Client: Which surface does this nanobody cover on its target, a nuclear transport factor 2 family protein from Actinomycetes?

The target sequence is MTVAEHTTGRFPAEAAVARYFAAIAGRDALAWAENFAADGRSEDPVGGEPVVGREALRAFQQGIFDAFPVMSLRPVTHYYGGHQAAVTWTGHVEADGRGADFDGVNTYEVGADGLIIRQKAFWDMAGVQQQLSQA

The starting nanobody is QVQLQESGGGLVQPGGSLRLSCAASGFTFSGKYMYWVRQAPEKGLEWVSTISHDGSEKYYKESVKGRFTVSRDNAKNTLYLQMNSLKPEDAAQYYCATSHHPLMIYAEAYRGQGTQVTVSS

Predicted starting complex, target first:
């Protein structure tokens, strides 16, 4: 018996969060984008222009996969409240002899249909860019 | 189509100052993070500075922090880099850049032709 099956108070956002990280682990940009609402949006990192709509989301995520042959994003701690979630994570990227290790927090707002309406990512962009600048 | 044109480079003595400019067109400049990157001879591209779309967040490579200041004027579609206390290791071709994601500035980024900064005694 797994601990995850027996708990009461399962939250609507749990499946969407699980699909989000599974699609990244499988390097499946289409599945990743289809986990968003038709007009869903990703803000990564917070402060930039959001990526809006499934085709833009798919192309965005595919671009990340294409740029980084080695990429992982591992969820660590999950916090749920109704149709929203905050999830801490650790990440790693490598390309062309450059690499970075970093961590951050994602937030999710999930619609009644179980799809992500808004996702935001909070992480130290300058720290990652510094790591990637090592020659 | 994205167009970026850097200017303001030149020859300066150690300790001197230069102000670089980048004229942007062909995209919504005020909606994009902008970057300065540089390349010394026989070296790869090196990230220098990042500025958020509205200029409220500014980030610097550690070796230039306190000496360089990035800024932008969204009404003029222009990015700036004020470089003070220049050192020989700052000599490089400087590029302004934009990209779909901050992780991709070394892989898939739009950048101009660059402007040369030379630091010599």
């Amino acid at each position: 018996m797994t601990v995850a099956e027996h708990t009461t108070g399962r939250f609507p956002a749990e499946a969407a969060v699980a699909r989000y990280f599974a699609a990244i682990a499988g390097r499946d940009a289409l599945a990743w984008a289809e986990n968003f609402a038709a007009d869903g949006r990703s803000e990564d990192p917070v402060g930039g222009e959001p990526v809006v709509g499934r085709e833009a989301l798919r192309a965005f995520q595919q671009g990340i996969f294409d740029a980084f042959p080695v990429m992982s994003l591992r969820p660590v701690t999950h916090y749920y409240g109704g149709h929203q979630a905050a999830v801490t994570w650790t990440g790693h990227v490598e390309a062309d002899g450059r690499g970075a290790d970093f961590d951050g927090v994602n937030t999710y707002e999930v619609g009644a249909d179980g799809l992500i309406i808004r996702q935001k990512a909070f992480w130290d962009m300058a720290g990652v860019q510094q790591q990637l600048s090592q020659a | 189509q994205v167009q970026l044109q850097e200017s303001g480079g030149g020859l300066v003595q150690p300790g001197g100052s230069l102000r670089l400019s980048c004229a942007a067109s062909g995209f919504t400049f005020s909606g994009k993070y902008m970057y300065w990157v540089r390349q010394a001879p026989e070296k790869g591209l090196e990230w220098v500075s990042t500025i958020s779309h509205d200029g409220s967040e500014k980030y610097y490579k550690e070796s230039v922090k306190g000496r360089f200041t990035v800024s932008r004027d969204n009404a003029k579609n222009t990015l700036y880099l004020q470089m003070n206390s220049l050192k020989p290791e700052d000599a490089a071709q400087y590029y302004c850049a934009t990209s779909h994601h901050p992780l991709m500035i070394y892989a898939e980024a739009y950048r101009g032709q660059g402007t040369q900064v030379t630091v010599s005694s």

Consultant: It covers a hydrophobic patch including target F60, I64, F68 and W123, the loop from D44 to E49, and the C-terminal stretch from M125 onward. All structures and binding outcomes here are computed rather than measured. Numbering runs sequentially along each chain, not by an antibody scheme.

Client: What about M to L at position 104 and A to I at position 107, in the binder's CDR3?

Consultant: M104 rests against target G63 and I64, and A107 against target A67. The pair is predicted to be harmless, without benefit, so the start remains the working design. L104 keeps only target I64, while I107 adds target F68; loss and gain may cancel.

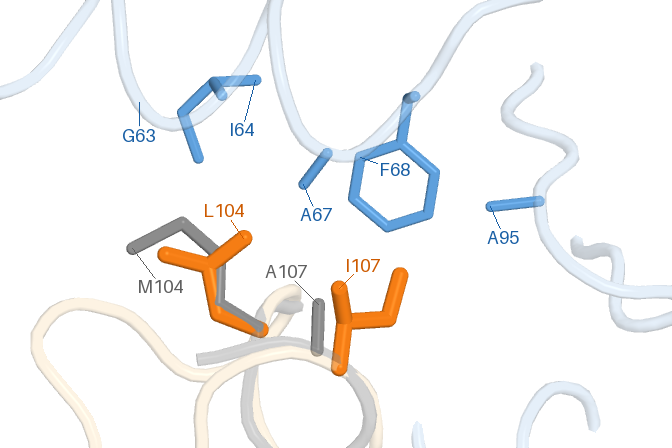
M to L at position 104 and A to I at position 107, with old side chains gray, new ones orange, and target residues including I64, A67 and F68 blue. Here and below, any dashes link polar atoms that lie close in one sampled model; the description keeps to bonds found in a majority of the models.

Client: And Y to W at position 33 in CDR1, with Y to N at position 59 in CDR2?

Consultant: Y33 touches target G47, G48 and M125; Y59 touches target M125 and A126. Computed binding holds level. W33 loses target G48 and N59 loses target M125, suggesting those contacts are dispensable here.

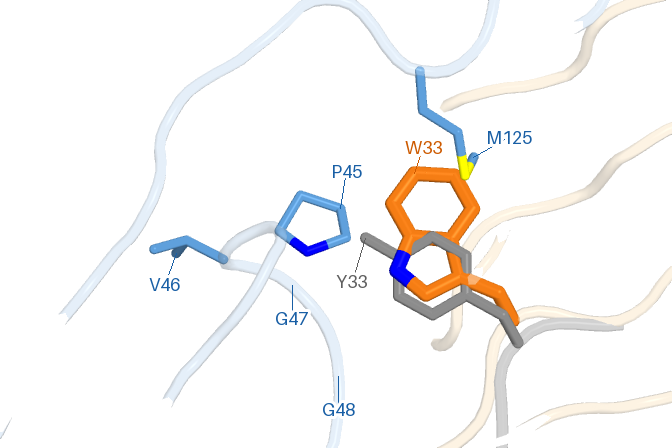
Y to W at position 33, beside target G47, G48 and M125.

Client: How does L to F at position 103 fare with Y to N at position 106?

Consultant: In CDR3, L103 nestles among target F68, V93, W123 and V128, while Y106 lies against target R98, L132 and S133. This variant is predicted to bind worse. Its placement is uncertain, so crowding at 103 and the missing ring at 106 are only possible causes.

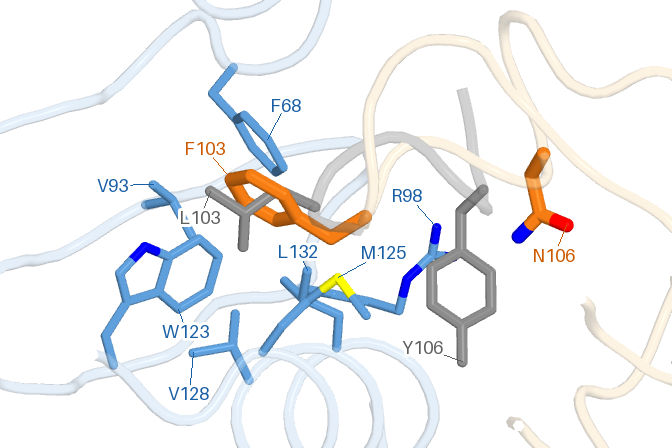
L to F at position 103 and Y to N at position 106, with target F68, R98, W123 and L132.

Client: What about Y to S at position 106 alone?

Consultant: That removes the ring lying on target R98, L132 and S133, and computed binding goes down. No reliable arrangement emerges, but serine is probably too small and polar to cover that surface.

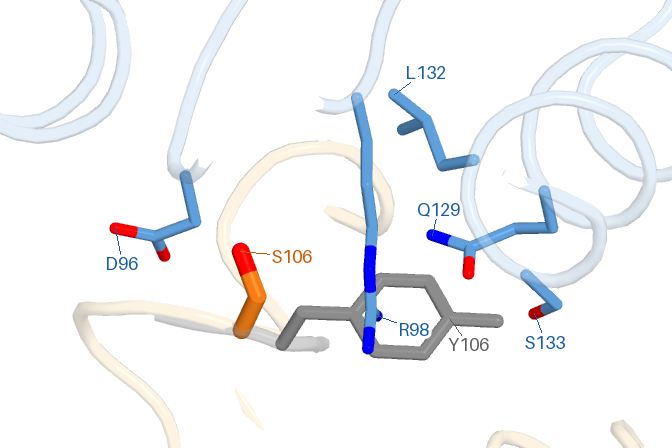
Y to S at position 106, near target R98, L132 and S133.

Client: And H to F at position 53, in CDR2?

Consultant: H53 hydrogen-bonds to the backbone of target G47. The replacement is predicted to be harmless, though no better. Phenylalanine lies along target G47, G48 and E49, perhaps making up for the bond with broader packing.

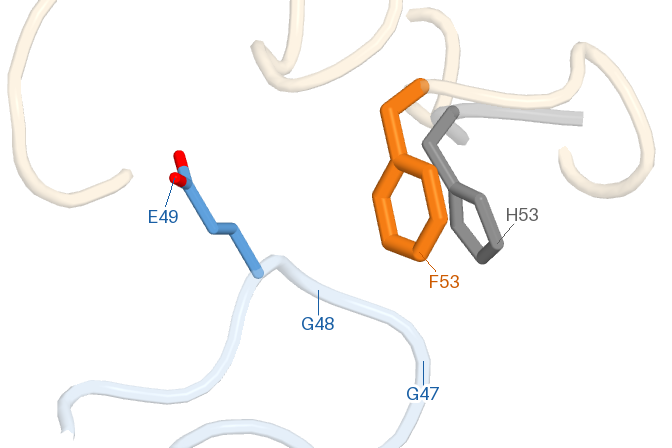
H to F at position 53, beside target G47, G48 and E49.

Client: What does I to L at position 105 do?

Consultant: This CDR3 isoleucine only grazes target Q129. Computed binding is essentially unchanged. Leucine grazes it too, which may explain the tolerance, while binder Y35 gains target Q129 and binder T50 loses target M125.

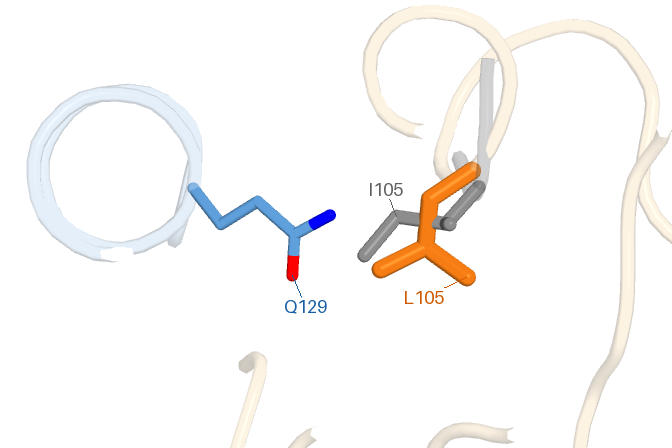
I to L at position 105, next to target Q129.

Client: And G to H at position 31, in CDR1?

Consultant: G31 hardly reaches target E49. The variant is predicted to bind about as well, so the working design is still the start. Histidine stays equally peripheral, and contact shifts elsewhere apparently add up to little.

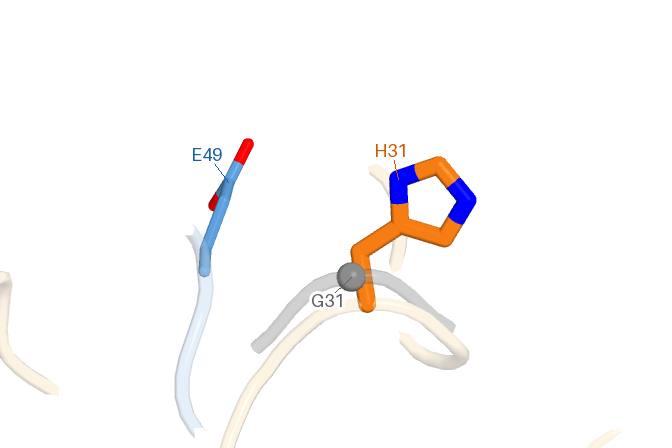
G to H at position 31, near target E49.

Client: What about S to N at position 52 with Y to F at position 106?

Consultant: S52, in CDR2, has no lasting contact; Y106 covers target R98, L132 and S133. Computed binding goes up sharply, and this becomes the working design. F106 keeps those partners, N52 brushes target G47, and the backbone of binder W47 gains a hydrogen bond to target S133. Dropping the hydroxyl may make the ring easier to bury, or asparagine's reach may help; their contributions cannot be separated.

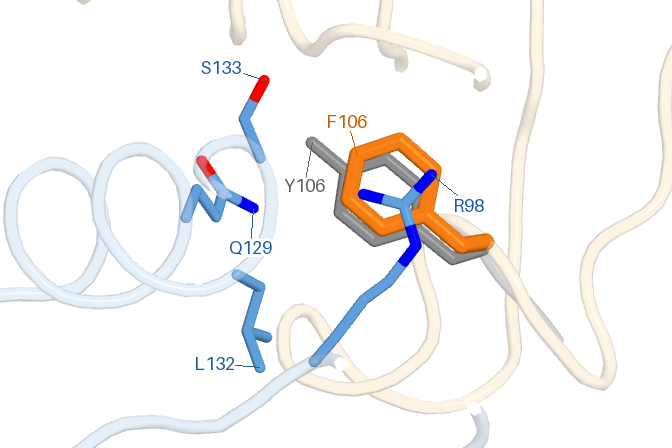
Y to F at position 106, with target R98, L132 and S133.

Client: How about E to K at position 108, in CDR3?

Consultant: E108 just skims target A67. The replacement is predicted to be helpful and joins the working design. Lysine settles against target D66 and A67, and binder I105 gains target L132. A positive charge plausibly suits the acidic D66 better than a negative one.

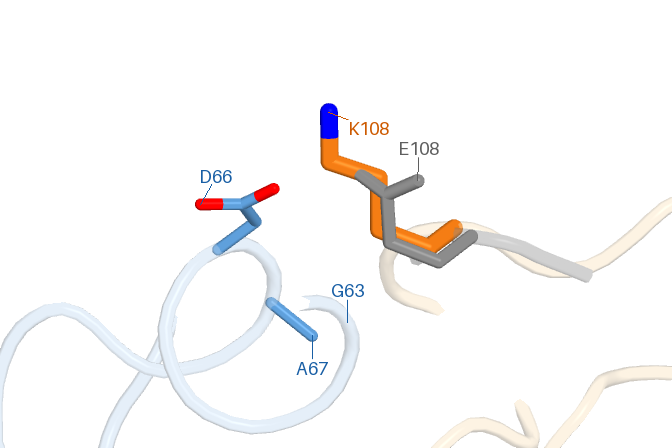
E to K at position 108, beside target D66 and A67.

Client: And Y to L at position 33 with F to E at position 106?

Consultant: Y33 now touches target P45, G48 and M125 and hydrogen-bonds to the G48 backbone; F106 covers target R98, L132 and S133. The variant is predicted to bind far worse, with no dependable placement. Burying a charge beside target L132 could be costly despite the nearby arginine, as could losing the tyrosine's bond.

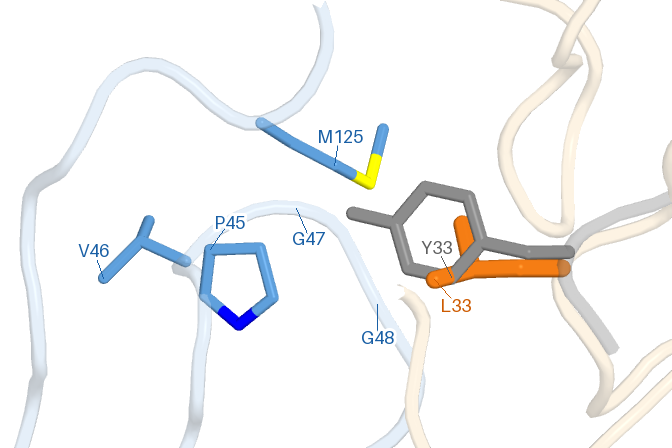
Y to L at position 33, near target P45, G48 and M125.

Client: What follows from H to N at position 53 and M to T at position 104?

Consultant: H53 bonds to the target G47 backbone and touches G48; M104 spans target G63, I64 and A67. Computed binding goes down. N53 scarcely meets target G47 and T104 keeps only target A67, so reduced coverage at either site may be responsible.

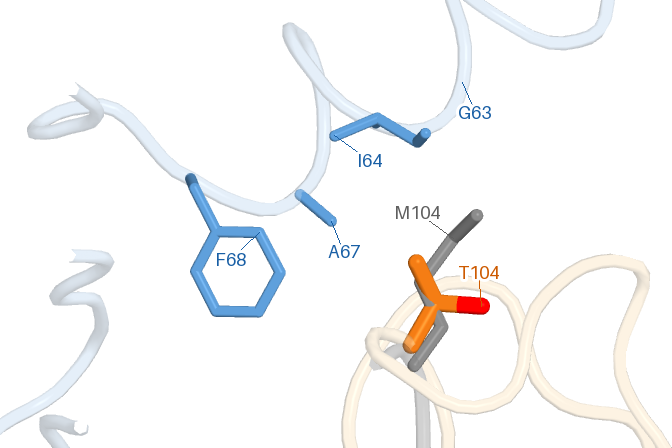
M to T at position 104, with target G63, I64 and A67.

Client: And E to Q at position 57 with A to I at position 107?

Consultant: E57, in CDR2, has no consistent partner, and A107 touches target A67. This variant is predicted to bind better and becomes the working design. I107 reaches target A67, F68 and A95, while Q57 brushes target V46 and G47. Binder K43 and L45 engage target A135 and Q134, though binder M104 leaves target G63 and I64. Fuller hydrophobic packing or one less negative charge may help, but I107 brings no net gain in its earlier pairing with L104, so neither replacement earns sole credit.

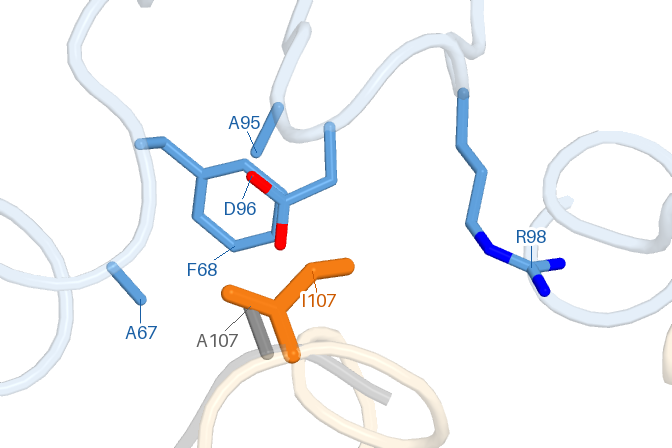
A to I at position 107, beside target A67, F68 and A95.

Client: What about N to S at position 52 with I to L at position 105?

Consultant: N52 now hydrogen-bonds to the target G47 backbone, and I105 rests on target Q129. The pair is predicted to be very harmful. Both new residues make only glancing contact, and binder K43 and L45 lose their hold on the target's tail. The missing asparagine bond is a plausible cause, but L105, tolerated in the starting design, may matter in this setting.

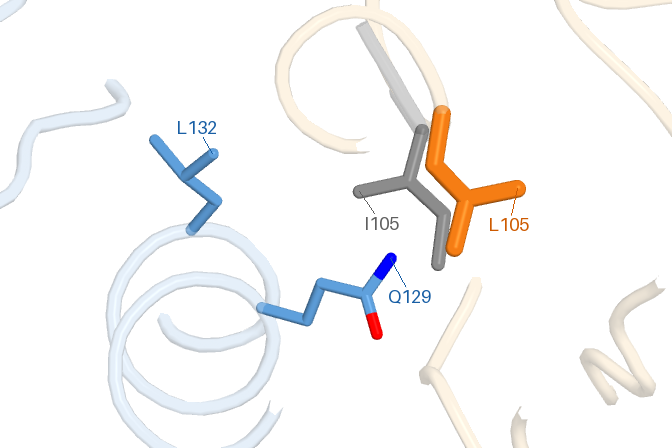
I to L at position 105, near target Q129 and L132.

Client: And Y to F at position 33, also with I to L at position 105?

Consultant: Y33 touches target G48 and M125 and bonds to the G48 backbone; I105 meets target Q129. Computed binding goes down steeply. F33 touches more of the target loop but lacks the hydrogen bond, while L105 still contacts target Q129. The hydroxyl may be important, although the same tail contacts vanish again, which also casts suspicion on the shared leucine.

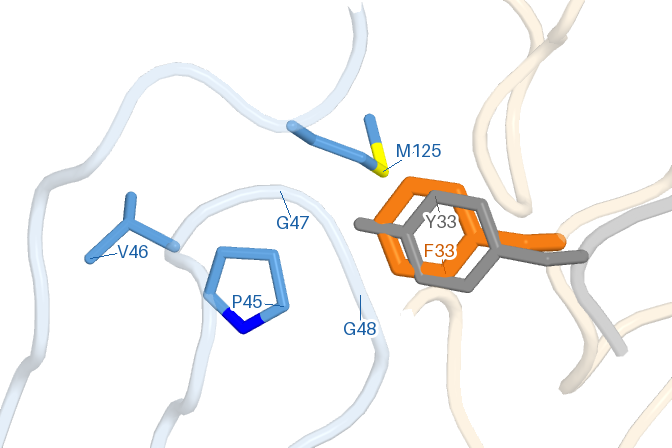
Y to F at position 33, with target P45, G47, G48 and M125.

Client: What does T to M at position 50 do?

Consultant: T50, in CDR2, touches target M125 and hydrogen-bonds to target Q129. The variant is predicted to bind much worse. Methionine touches both but loses the bond. Binder W47, Y33 and N52 also lose their bonds to target Q129, G48 and G47, respectively. The longer side chain probably displaces this network, and new bonds elsewhere on the loop apparently fail to compensate.

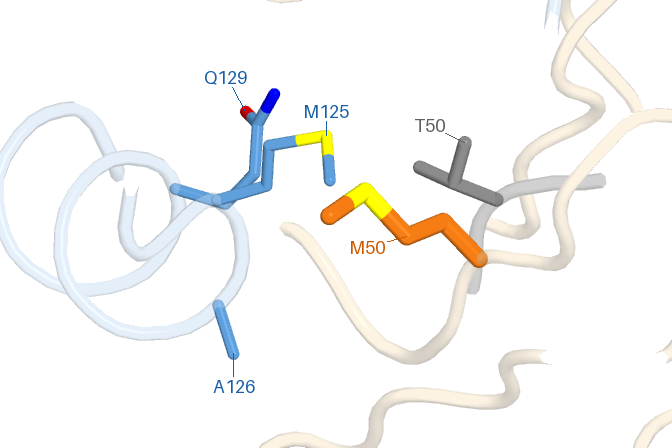
T to M at position 50, beside target M125, A126 and Q129.

Client: Which design comes out best overall?

Consultant: The one carrying N52, Q57, F106, I107 and K108. It is predicted to bind far better than the start, with a confidently modelled interface.

Its sequence is QVQLQESGGGLVQPGGSLRLSCAASGFTFSGKYMYWVRQAPEKGLEWVSTINHDGSQKYYKESVKGRFTVSRDNAKNTLYLQMNSLKPEDAAQYYCATSHHPLMIFIKAYRGQGTQVTVSS

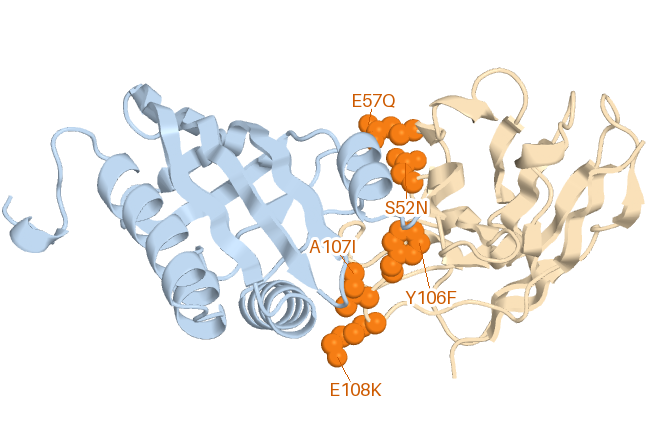
The whole final complex, with the target pale blue, the binder pale orange, and side chains that differ from the start as orange spheres.

Client: So what does this target want from a binder?

Consultant: The predictions favor a largely hydrophobic CDR3. Binder H101, P102 and L103 cover the patch around target W123, F106 lays a ring against target R98 and L132, and I107 reaches target F68 and A95. At the edge, they favor lysine at 108 beside target D66, the only gain traced to a single replacement.

They also favor a hydrogen-bond network: binder Y33 and N52 with the backbone of target G48 and G47, and binder W47, a compact T50 and the P102 backbone with target Q129.

The clearest things to avoid are methionine at binder position 50 and serine at 106. Paired replacements also caution against other polar or acidic residues at 106, shrinking 53 and 104 together, and combining leucine at 105 with loss of the hydrogen bond at 33 or 52. Extra packing alone does not reliably raise predicted binding.